Target: GTP pyrophosphokinase from Roseibacillus persicicus.

Target sequence: MNEMEREALVKLAEEIATKAHDGQFRRGGIIPYIEHPRAVVERVAGDHEAEVVAWLHDVIEDTSESAESLIEAGVPEYLVAEVVLLTKTREAVYDQYLERIAASPIACRVKIADMLSNLADHPTRKQIRKYARGLLRLTRDSS

Starting minibinder sequence: QEDDRRKSKSARIDKFLLKALRAILEFLLEELDSDDDDDDDWKEEPELLKILMDVLDKLRRSQ

Co-folded model of the target and the binder:
């Protein structure tokens, strides 16, 4: 994939996420929700696969988009699979969810960026505890 | 050759910053694990939050 194709794919992901999250807000309705995936994308800038997944990481969880709709929109299936990994199911135990994410380099990088973005945005004590444990799990080196 | 050395230095700085981040996170967990009631009651660690944000900012720049 050449550079122009990579840029076009990232732009497609941004357009999908922007449309899907339209009318959604965070922090009491003040900040458009799209600003969260944007912050995550900035933390993985330079890695087009991670940027695509970062733009889309909440669209299945928080909107009417599905794995099928993302594939139909032109997102490569292997990247949609990463978005699916990042989508927490109702039945998932959080530790098992993080273990599946840790096994994928793309999903892991995006989840670390997601956790860092949330820690930078006025976290509660419960959020600090959750993301600190998650970051320690996901950044565990093999040395 | 100069670009390779700069990339190697950047990678070493990133590893150091990650180590610092992990140490801060472990310290925060020790303090927070003794109190697990209220999400809205975070007020005793403004300096620690500043240090965490500084490390996060440095990691973002060195990506």
């Amino acid at each position: 994939m050449n550079e122009m194709e990579r840029e076009a794919l990232v732009k497609l992901a941004e357009e999908i996420a922007t449309k899907a999250h339209d009318g959604q807000f965070r922090r009491g309705g003040i900040i458009p929700y799209i600003e969260h995936p944007r912050a995550v994308v900035e933390r993985v800038a330079g890695d087009h696969e991670a940027e695509v997944v970062a733009w889309l990481h909440d669209v299945i969880e928080d909107t009417s988009e599905s794995a099928e709709s993302l594939i139909e929109a032109g997102v490569p299936e292997y990247l949609v699979a990463e978005v699916v990994l990042l989508t927490k199911t109702r039945e998932a135990v959080y530790d098992q969810y993080l273990e599946r994410i840790a096994a994928s380099p793309i999903a892991c990088r995006v989840k670390i960026a997601d956790m860092l973005s949330n820690l930078a945005d006025h976290p509660t004590r419960k959020q600090i505890r959750k993301y600190a444990r998650g970051l320690l799990r996901l950044t565990r080196d093999s040395s | 050759q100069e670009d390779d050395r700069r990339k190697s230095k950047s990678a070493r700085i990133d590893k150091f910053l990650l180590k610092a981040l992990r140490a801060i996170l472990e310290f925060l967990l020790e303090e927070l694990d003794s109190d697990d009631d209220d999400d809205d009651d975070w007020k005793e660690e403004p300096e620690l939050l500043k240090i965490l944000m500084d490390v996060l900012d440095k990691l973002r720049r060195s990506q």

All structures here were modelled, and every effect on binding was judged from those models rather than measured.

## Candidate 1

The starting binder, the first reference, received leucine in place of Glu31 and phenylalanine in place of Asp40. Glu31, in its first helix, had grazed the target's Arg125, while Asp40, in the loop, had no lasting contact.

What the pair did to predicted binding was leave it about as it was. The binder shifted, Leu31 made no regular contact, and Phe40 only brushed Arg125. Neither hydrophobic side chain seemed to find a surface to bury against, and neither was kept.

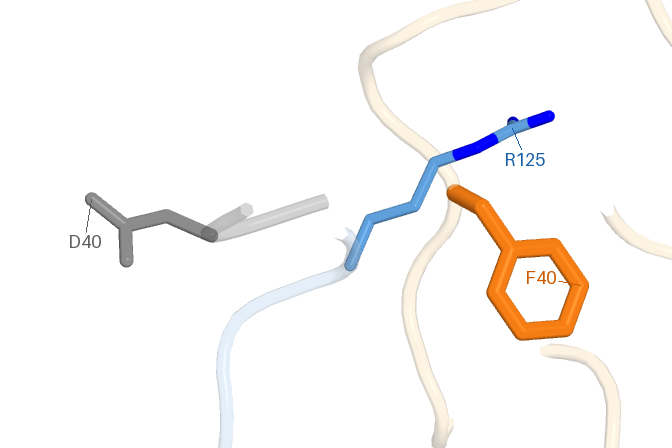
Phenylalanine in place of Asp40 near the target's Arg125, with the old binder overlaid on the new pose, the old side chain gray, the new one orange and target residues blue. Only one of the repeated predictions is pictured each time, with dashes for its possible hydrogen bonds; the text follows the consensus of the predictions, so the two can differ.

## Candidate 2

Proline went in place of the binder's Asp35, a loop residue that had lightly touched the target's Arg125.

Computationally, this binder bound comparably to the reference. Pro35 had no consistent contact, suggesting that the aspartate's touch had been worth little. The reference stayed.

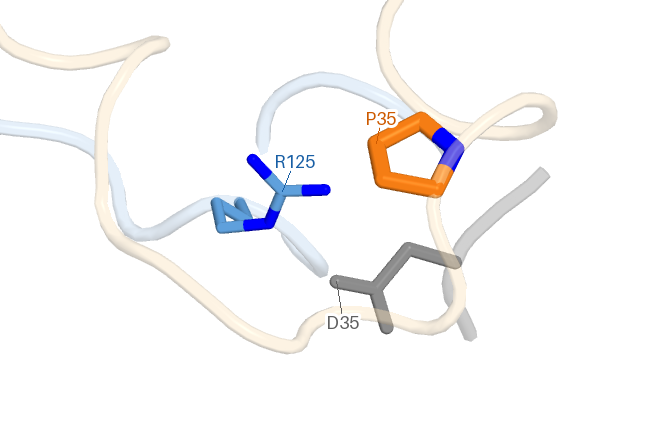
Proline in place of Asp35, with the target's Arg125.

## Candidate 3

Methionine went in place of Arg60 in the binder's second helix. The arginine had rested against the target's Arg43, bringing like charges close together.

Predicted affinity rose greatly, and this candidate became the reference. Met60 packed against the target's Arg109, Ile112 and Ala113, with a backbone hydrogen bond to Arg109. The binder's Asp57 formed a salt bridge with Arg43, and its Met53 and Leu56 reached the target's Leu116 and Leu135, respectively. The replacement probably both relieved charge repulsion and put a flexible, nonpolar side chain on a hydrophobic patch.

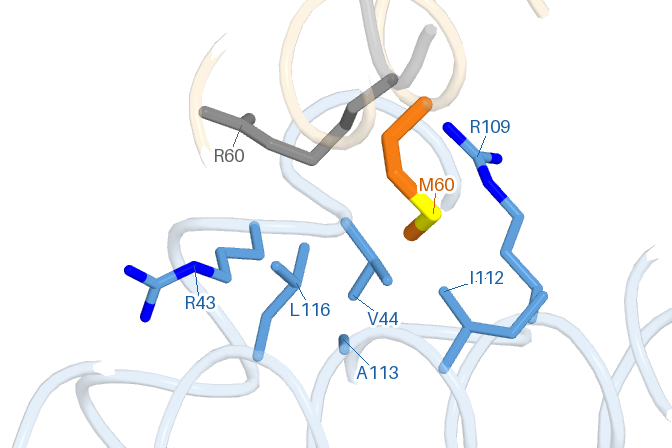
Methionine in place of Arg60, with the old binder overlaid on the new pose and the target's Arg43, Val44, Arg109, Ile112, Ala113 and Leu116.

## Candidate 4

The binder took asparagine in place of Asp39 in the loop and leucine in place of Glu45 in the second helix. Asp39 had grazed the target's Arg125, and Glu45 had made no lasting contact.

With both replacements, the complex was predicted to be more stable, and they were carried forward in a new reference. Asn39 lay against Arg125 and made a backbone hydrogen bond with it, while the binder's Leu32 and Asp35 lost theirs. Leu45 brushed the target's Ile128, the binder's Trp42 left that residue, and its Leu56 gained the target's Ile112. A better seated loop may have helped, but the credit could not be divided between the replacements.

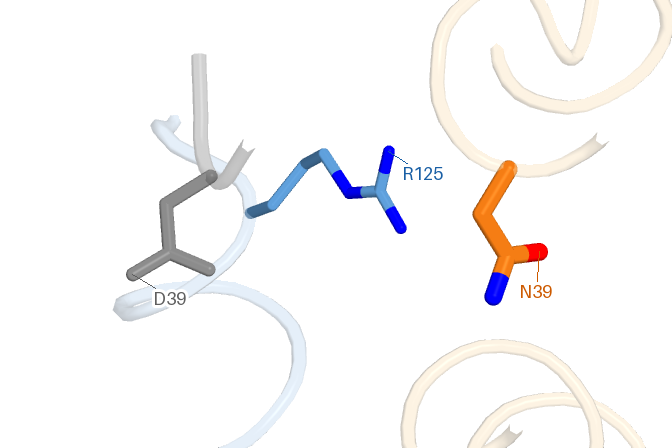
Asparagine in place of Asp39, with the old binder overlaid on the new pose and the target's Arg125.

## Candidate 5

Aspartate went in place of Glu26, which had packed from the binder's first helix against the target's Leu136.

In the model, the complex formed about as readily as with the reference. The shorter Asp26 hardly reached Leu136, so this packing appeared dispensable. The replacement was not retained.

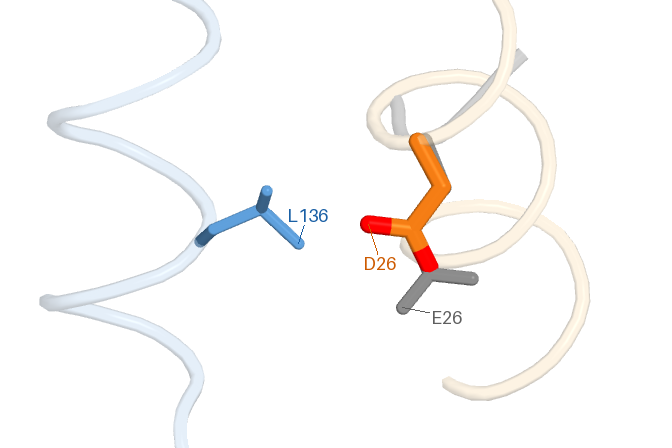
Aspartate in place of Glu26, with the target's Leu136.

## Candidate 6

The binder received phenylalanine in place of Leu21 and histidine in place of Leu56. Leu21, in the first helix, had skimmed the target's Thr139. Leu56, in the second, had sat against the target's Ile112, Leu116 and Leu135.

The pair left predicted binding roughly unchanged, and the reference stood. Phe21 packed against Leu116, Leu135 and Thr139, while the more polar His56 kept only Leu116. The binder's Met60 lost its hold on the target's Arg109, Ile112 and Ala113. The phenyl ring may have filled space that Leu56 gave up, offsetting the losses.

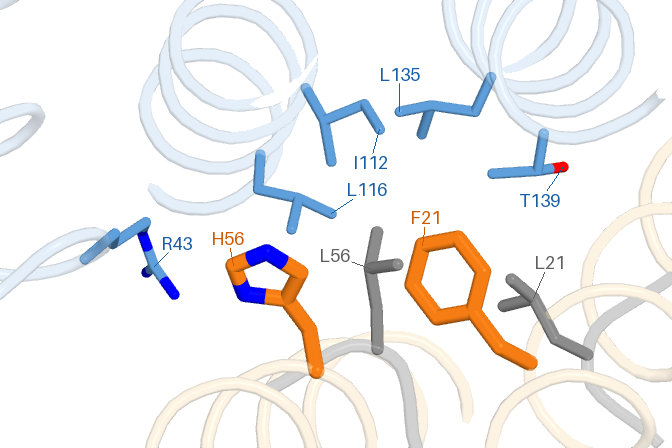
Histidine in place of Leu56 and phenylalanine in place of Leu21, with the target's Arg43, Ile112, Leu116, Leu135 and Thr139.

## Candidate 7

Phenylalanine went in place of the binder's Leu45, which had just reached the target's Ile128.

Computationally, this binder bound less favorably than the reference and was dropped. Phe45 found no regular contact, and the binder's Leu49 came off Ile128, although its Trp42 settled against the target's Arg125 and Ile128. The bulkier ring may have disturbed how the second helix met the target.

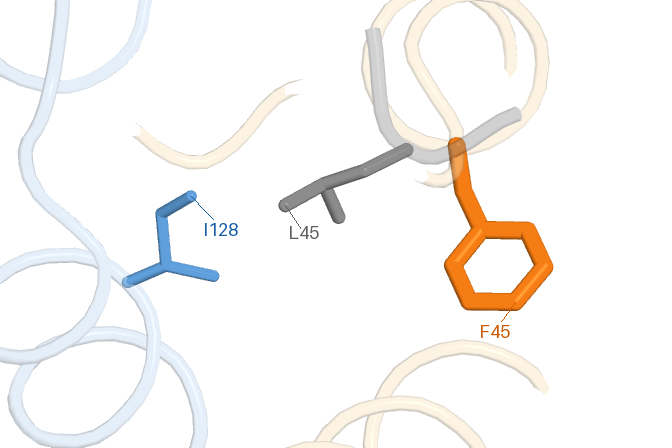
Phenylalanine in place of Leu45, with the target's Ile128.

## Candidate 8

The binder took aspartate in place of Trp42 and phenylalanine in place of Met53. Trp42, in the loop, had no persistent contact in the reference. Met53, in the second helix, had lain across the target's Leu116, Leu119 and Ala120.

Predicted affinity fell sharply, and both replacements were discarded. Asp42 formed a salt bridge with the target's Arg125, and Phe53 touched the same residues as methionine had, so the contacts did not explain the fall. The rigid ring may have fitted poorly, or the tryptophan may have supported the binder's own fold.

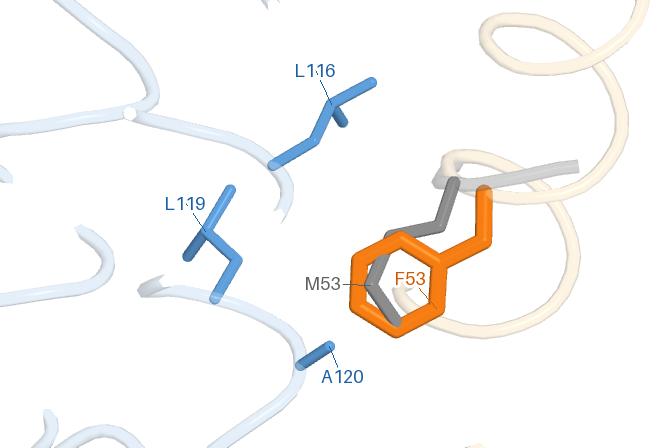
Phenylalanine in place of Met53, with the target's Leu116, Leu119 and Ala120.

## Candidate 9

Glycine in place of the binder's Asp38 accompanied phenylalanine in place of Met53. Asp38, in the loop, had no lasting contact, while Met53 had covered the target's Leu116, Leu119 and Ala120.

With this pair, the complex was expected to be far less stable, and the reference held. Gly38 also stayed clear of the target. Phe53 kept Leu119 and Ala120 but lost Leu116, and the binder's Leu49 lost the target's Ile128. Suspicion fell on the recurring phenylalanine, though glycine could also have loosened the loop.

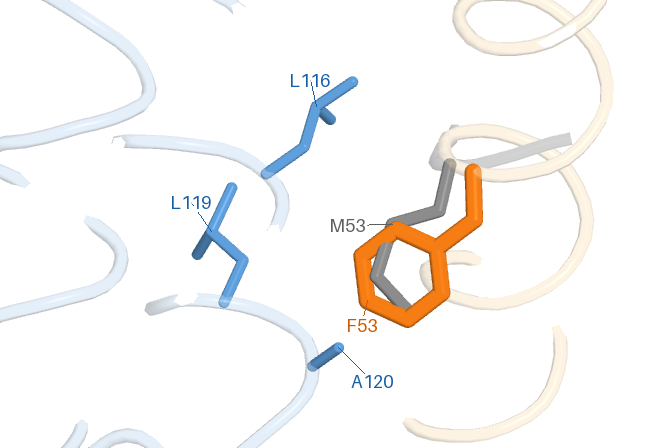
Phenylalanine in place of Met53, shown beside the target's Leu116, Leu119 and Ala120.

## Candidate 10

The binder received asparagine in place of Glu26 and phenylalanine in place of Met53. Glu26 had leaned on the target's Leu136, and Met53 on its Leu116, Leu119 and Ala120.

The modelled complex formed less readily, and the pair was set aside. Both new residues kept those partners, but the binder's Leu49 again left the target's Ile128. Phe53 had now accompanied a predicted loss alongside three different replacements, suggesting that this surface preferred methionine's flexibility, although Phe53 was never tested alone.

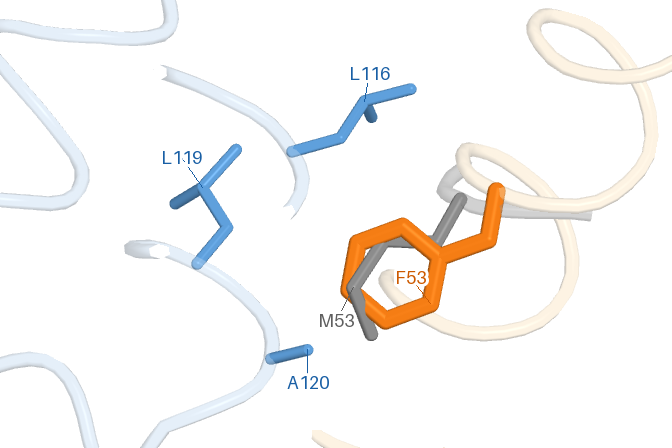
The target's Leu116, Leu119 and Ala120, with phenylalanine in place of the binder's Met53.

## Candidate 11

Phenylalanine went in place of the binder's Leu21, this time alone. The leucine had made only glancing contact with the target's Thr139.

The replacement weakened predicted binding and was not kept. Phe21 packed against the target's Leu135, while the binder's Leu56 lost that contact. The ring apparently competed with Leu56 for space, which would also explain why it was tolerated alongside His56 in candidate 6.

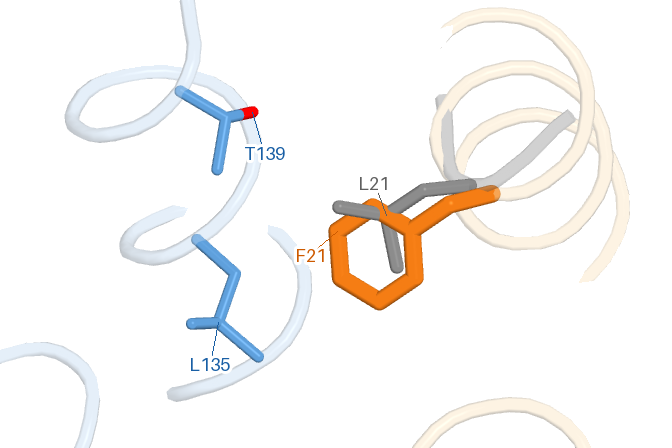
Phenylalanine in place of Leu21, with the target's Leu135 and Thr139.

## Candidate 12

Isoleucine went in place of Leu52, which had brushed the target's Leu119 from the binder's second helix.

Computationally, this binder was on a par with the reference, which stayed. Ile52 made no regular contact, and the salt bridge between the binder's Asp57 and the target's Arg43 reappeared. Position 52 seemed too peripheral for the change in branching to matter.

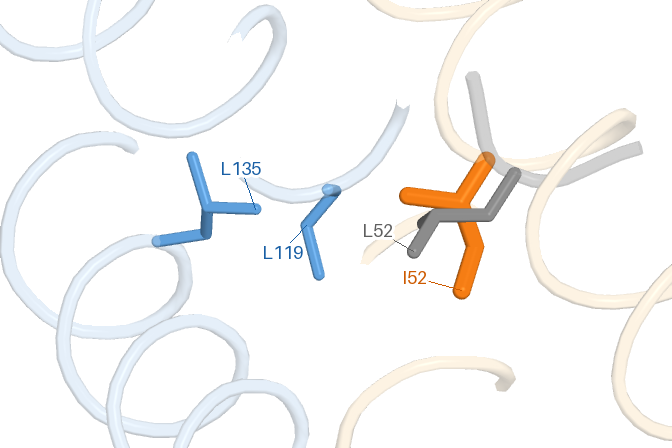
Isoleucine in place of Leu52, with the target's Leu119 and Leu135.

## Candidate 13

The binder took phenylalanine in place of both Arg22 and Met60. Arg22, in the first helix, had packed against the target's Leu136 and hydrogen bonded to its backbone and to Thr139. Met60 had packed against the target's Ile112 and Ala113, with a backbone hydrogen bond to Arg109.

Predicted affinity dropped steeply, and the candidate was rejected. The model could not place the binder reliably, so no new contacts could be read. Phenylalanine cannot supply arginine's side-chain hydrogen bonds and may have been too bulky at position 60, but either replacement could have been responsible.

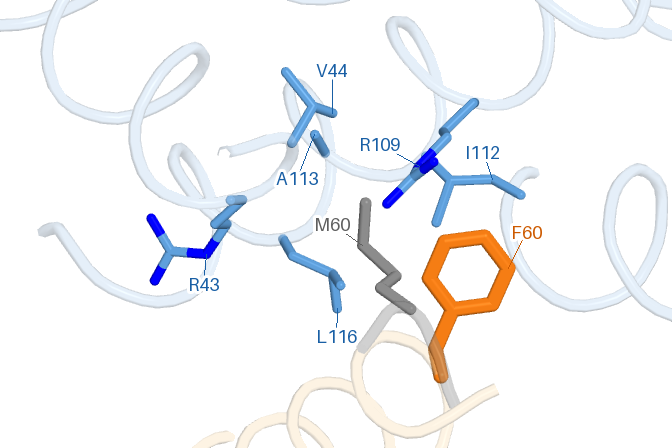
Phenylalanine in place of Met60, with the target's Arg43, Val44, Arg109, Ile112, Ala113 and Leu116.

## Candidate 14

The binder received aspartate in place of Trp42 and serine in place of Gln63. Trp42 had no lasting contact, and the terminal Gln63 had rested on the target's Arg109.

With these replacements, the complex was predicted to be less stable, and neither was kept. The short Ser63 lost Arg109, while Asp42 again formed a salt bridge with the target's Arg125. Losing the terminal contact or the tryptophan could each have mattered, and the salt bridge apparently did not compensate.

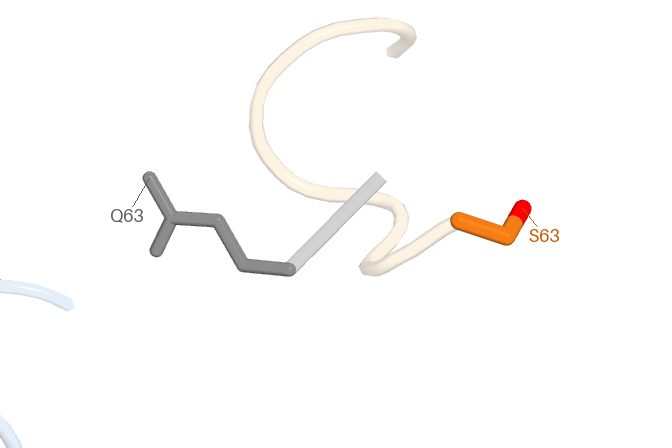
Serine in place of Gln63, with the old binder overlaid on the new pose and no target residue near enough to draw.

## Candidate 15

Phenylalanine went in place of Leu25, which had packed from the binder's first helix against the target's Ala132, Leu135 and Leu136.

In the model, the complex formed less readily, and the reference stood. Phe25 touched the same residues, so the contacts gave no explanation. A site already well filled by leucine may have had little room for a ring.

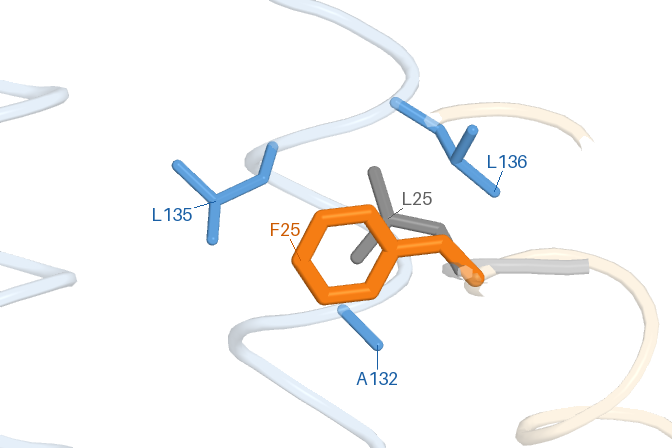
Phenylalanine in place of Leu25, with the target's Ala132, Leu135 and Leu136.

## Candidate 16

The binder's first helix took glutamine in place of Glu26 and leucine in place of Asp33. Glu26 had packed against the target's Leu136, and Asp33 had formed salt bridges with its Arg129 and Arg133.

The pair weakened predicted binding and was discarded. Gln26 only grazed Leu136 and Leu33 only grazed Arg129, which paired with the binder's Asp35 instead. Since looser packing at position 26 had been tolerated in candidate 5, the lost Asp33 salt bridges were the likelier cause, though this was not isolated.

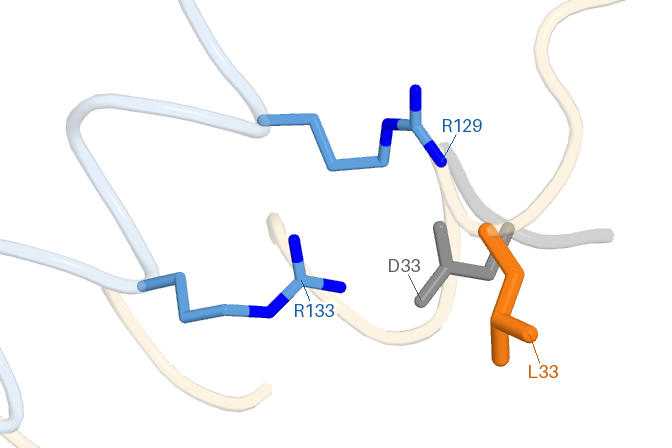
Leucine in place of Asp33, with the target's Arg129 and Arg133.

## The resulting design

Candidate 4 was the best overall, with methionine in place of Arg60, asparagine in place of Asp39 and leucine in place of Glu45. It was predicted to bind far better than the starting binder, through a confidently modelled interface.

Final sequence: QEDDRRKSKSARIDKFLLKALRAILEFLLEELDSDDDDNDDWKELPELLKILMDVLDKLMRSQ

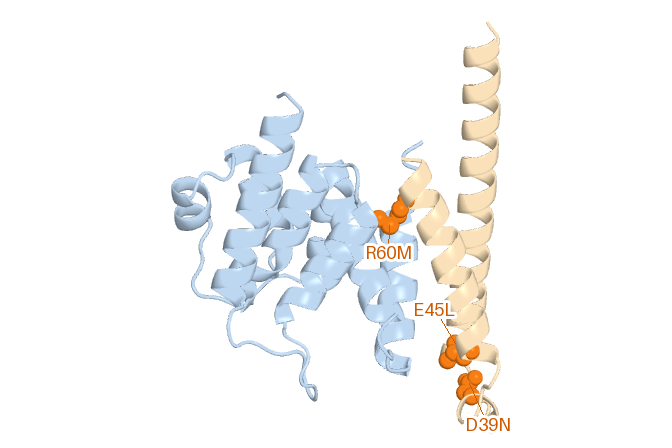
The whole final complex, with the target pale blue, the binder pale orange and side chains that differ from the start as orange spheres.

## What the predictions favored

The predictions favored aliphatic or flexible nonpolar side chains on the target's hydrophobic surface. The clearest case was the binder's Met60, which sat on the target's Ile112 and Ala113 and avoided a positive charge beside Arg43. The binder's Met53 and Leu56 covered the area around the target's Leu116, its Leu25 met Ala132, Leu135 and Leu136, and its Leu29, Leu32 and Leu49 lined the stretch from Arg125 to Arg133.

Around this core, the favored design had Arg22 hydrogen bonding to the target's Leu136 backbone and Thr139, an acidic Asp33 facing the target's Arg129 and Arg133, and Asn39 and Asp40 at the target's Arg125. These polar roles were less certain, since none was tested alone. The binder's positions 26, 35 and 52 tolerated the single replacements tried.

The main thing the predictions argued against was aromatic bulk. Phenylalanine alone lowered predicted binding at binder positions 21, 25 and 45, and accompanied losses at 22, 53 and 60. An added salt bridge was no guarantee either: Asp42 appeared only in candidates predicted to be weaker, and the bridge from the binder's Asp57 to the target's Arg43 turned up with gains, ties and losses alike.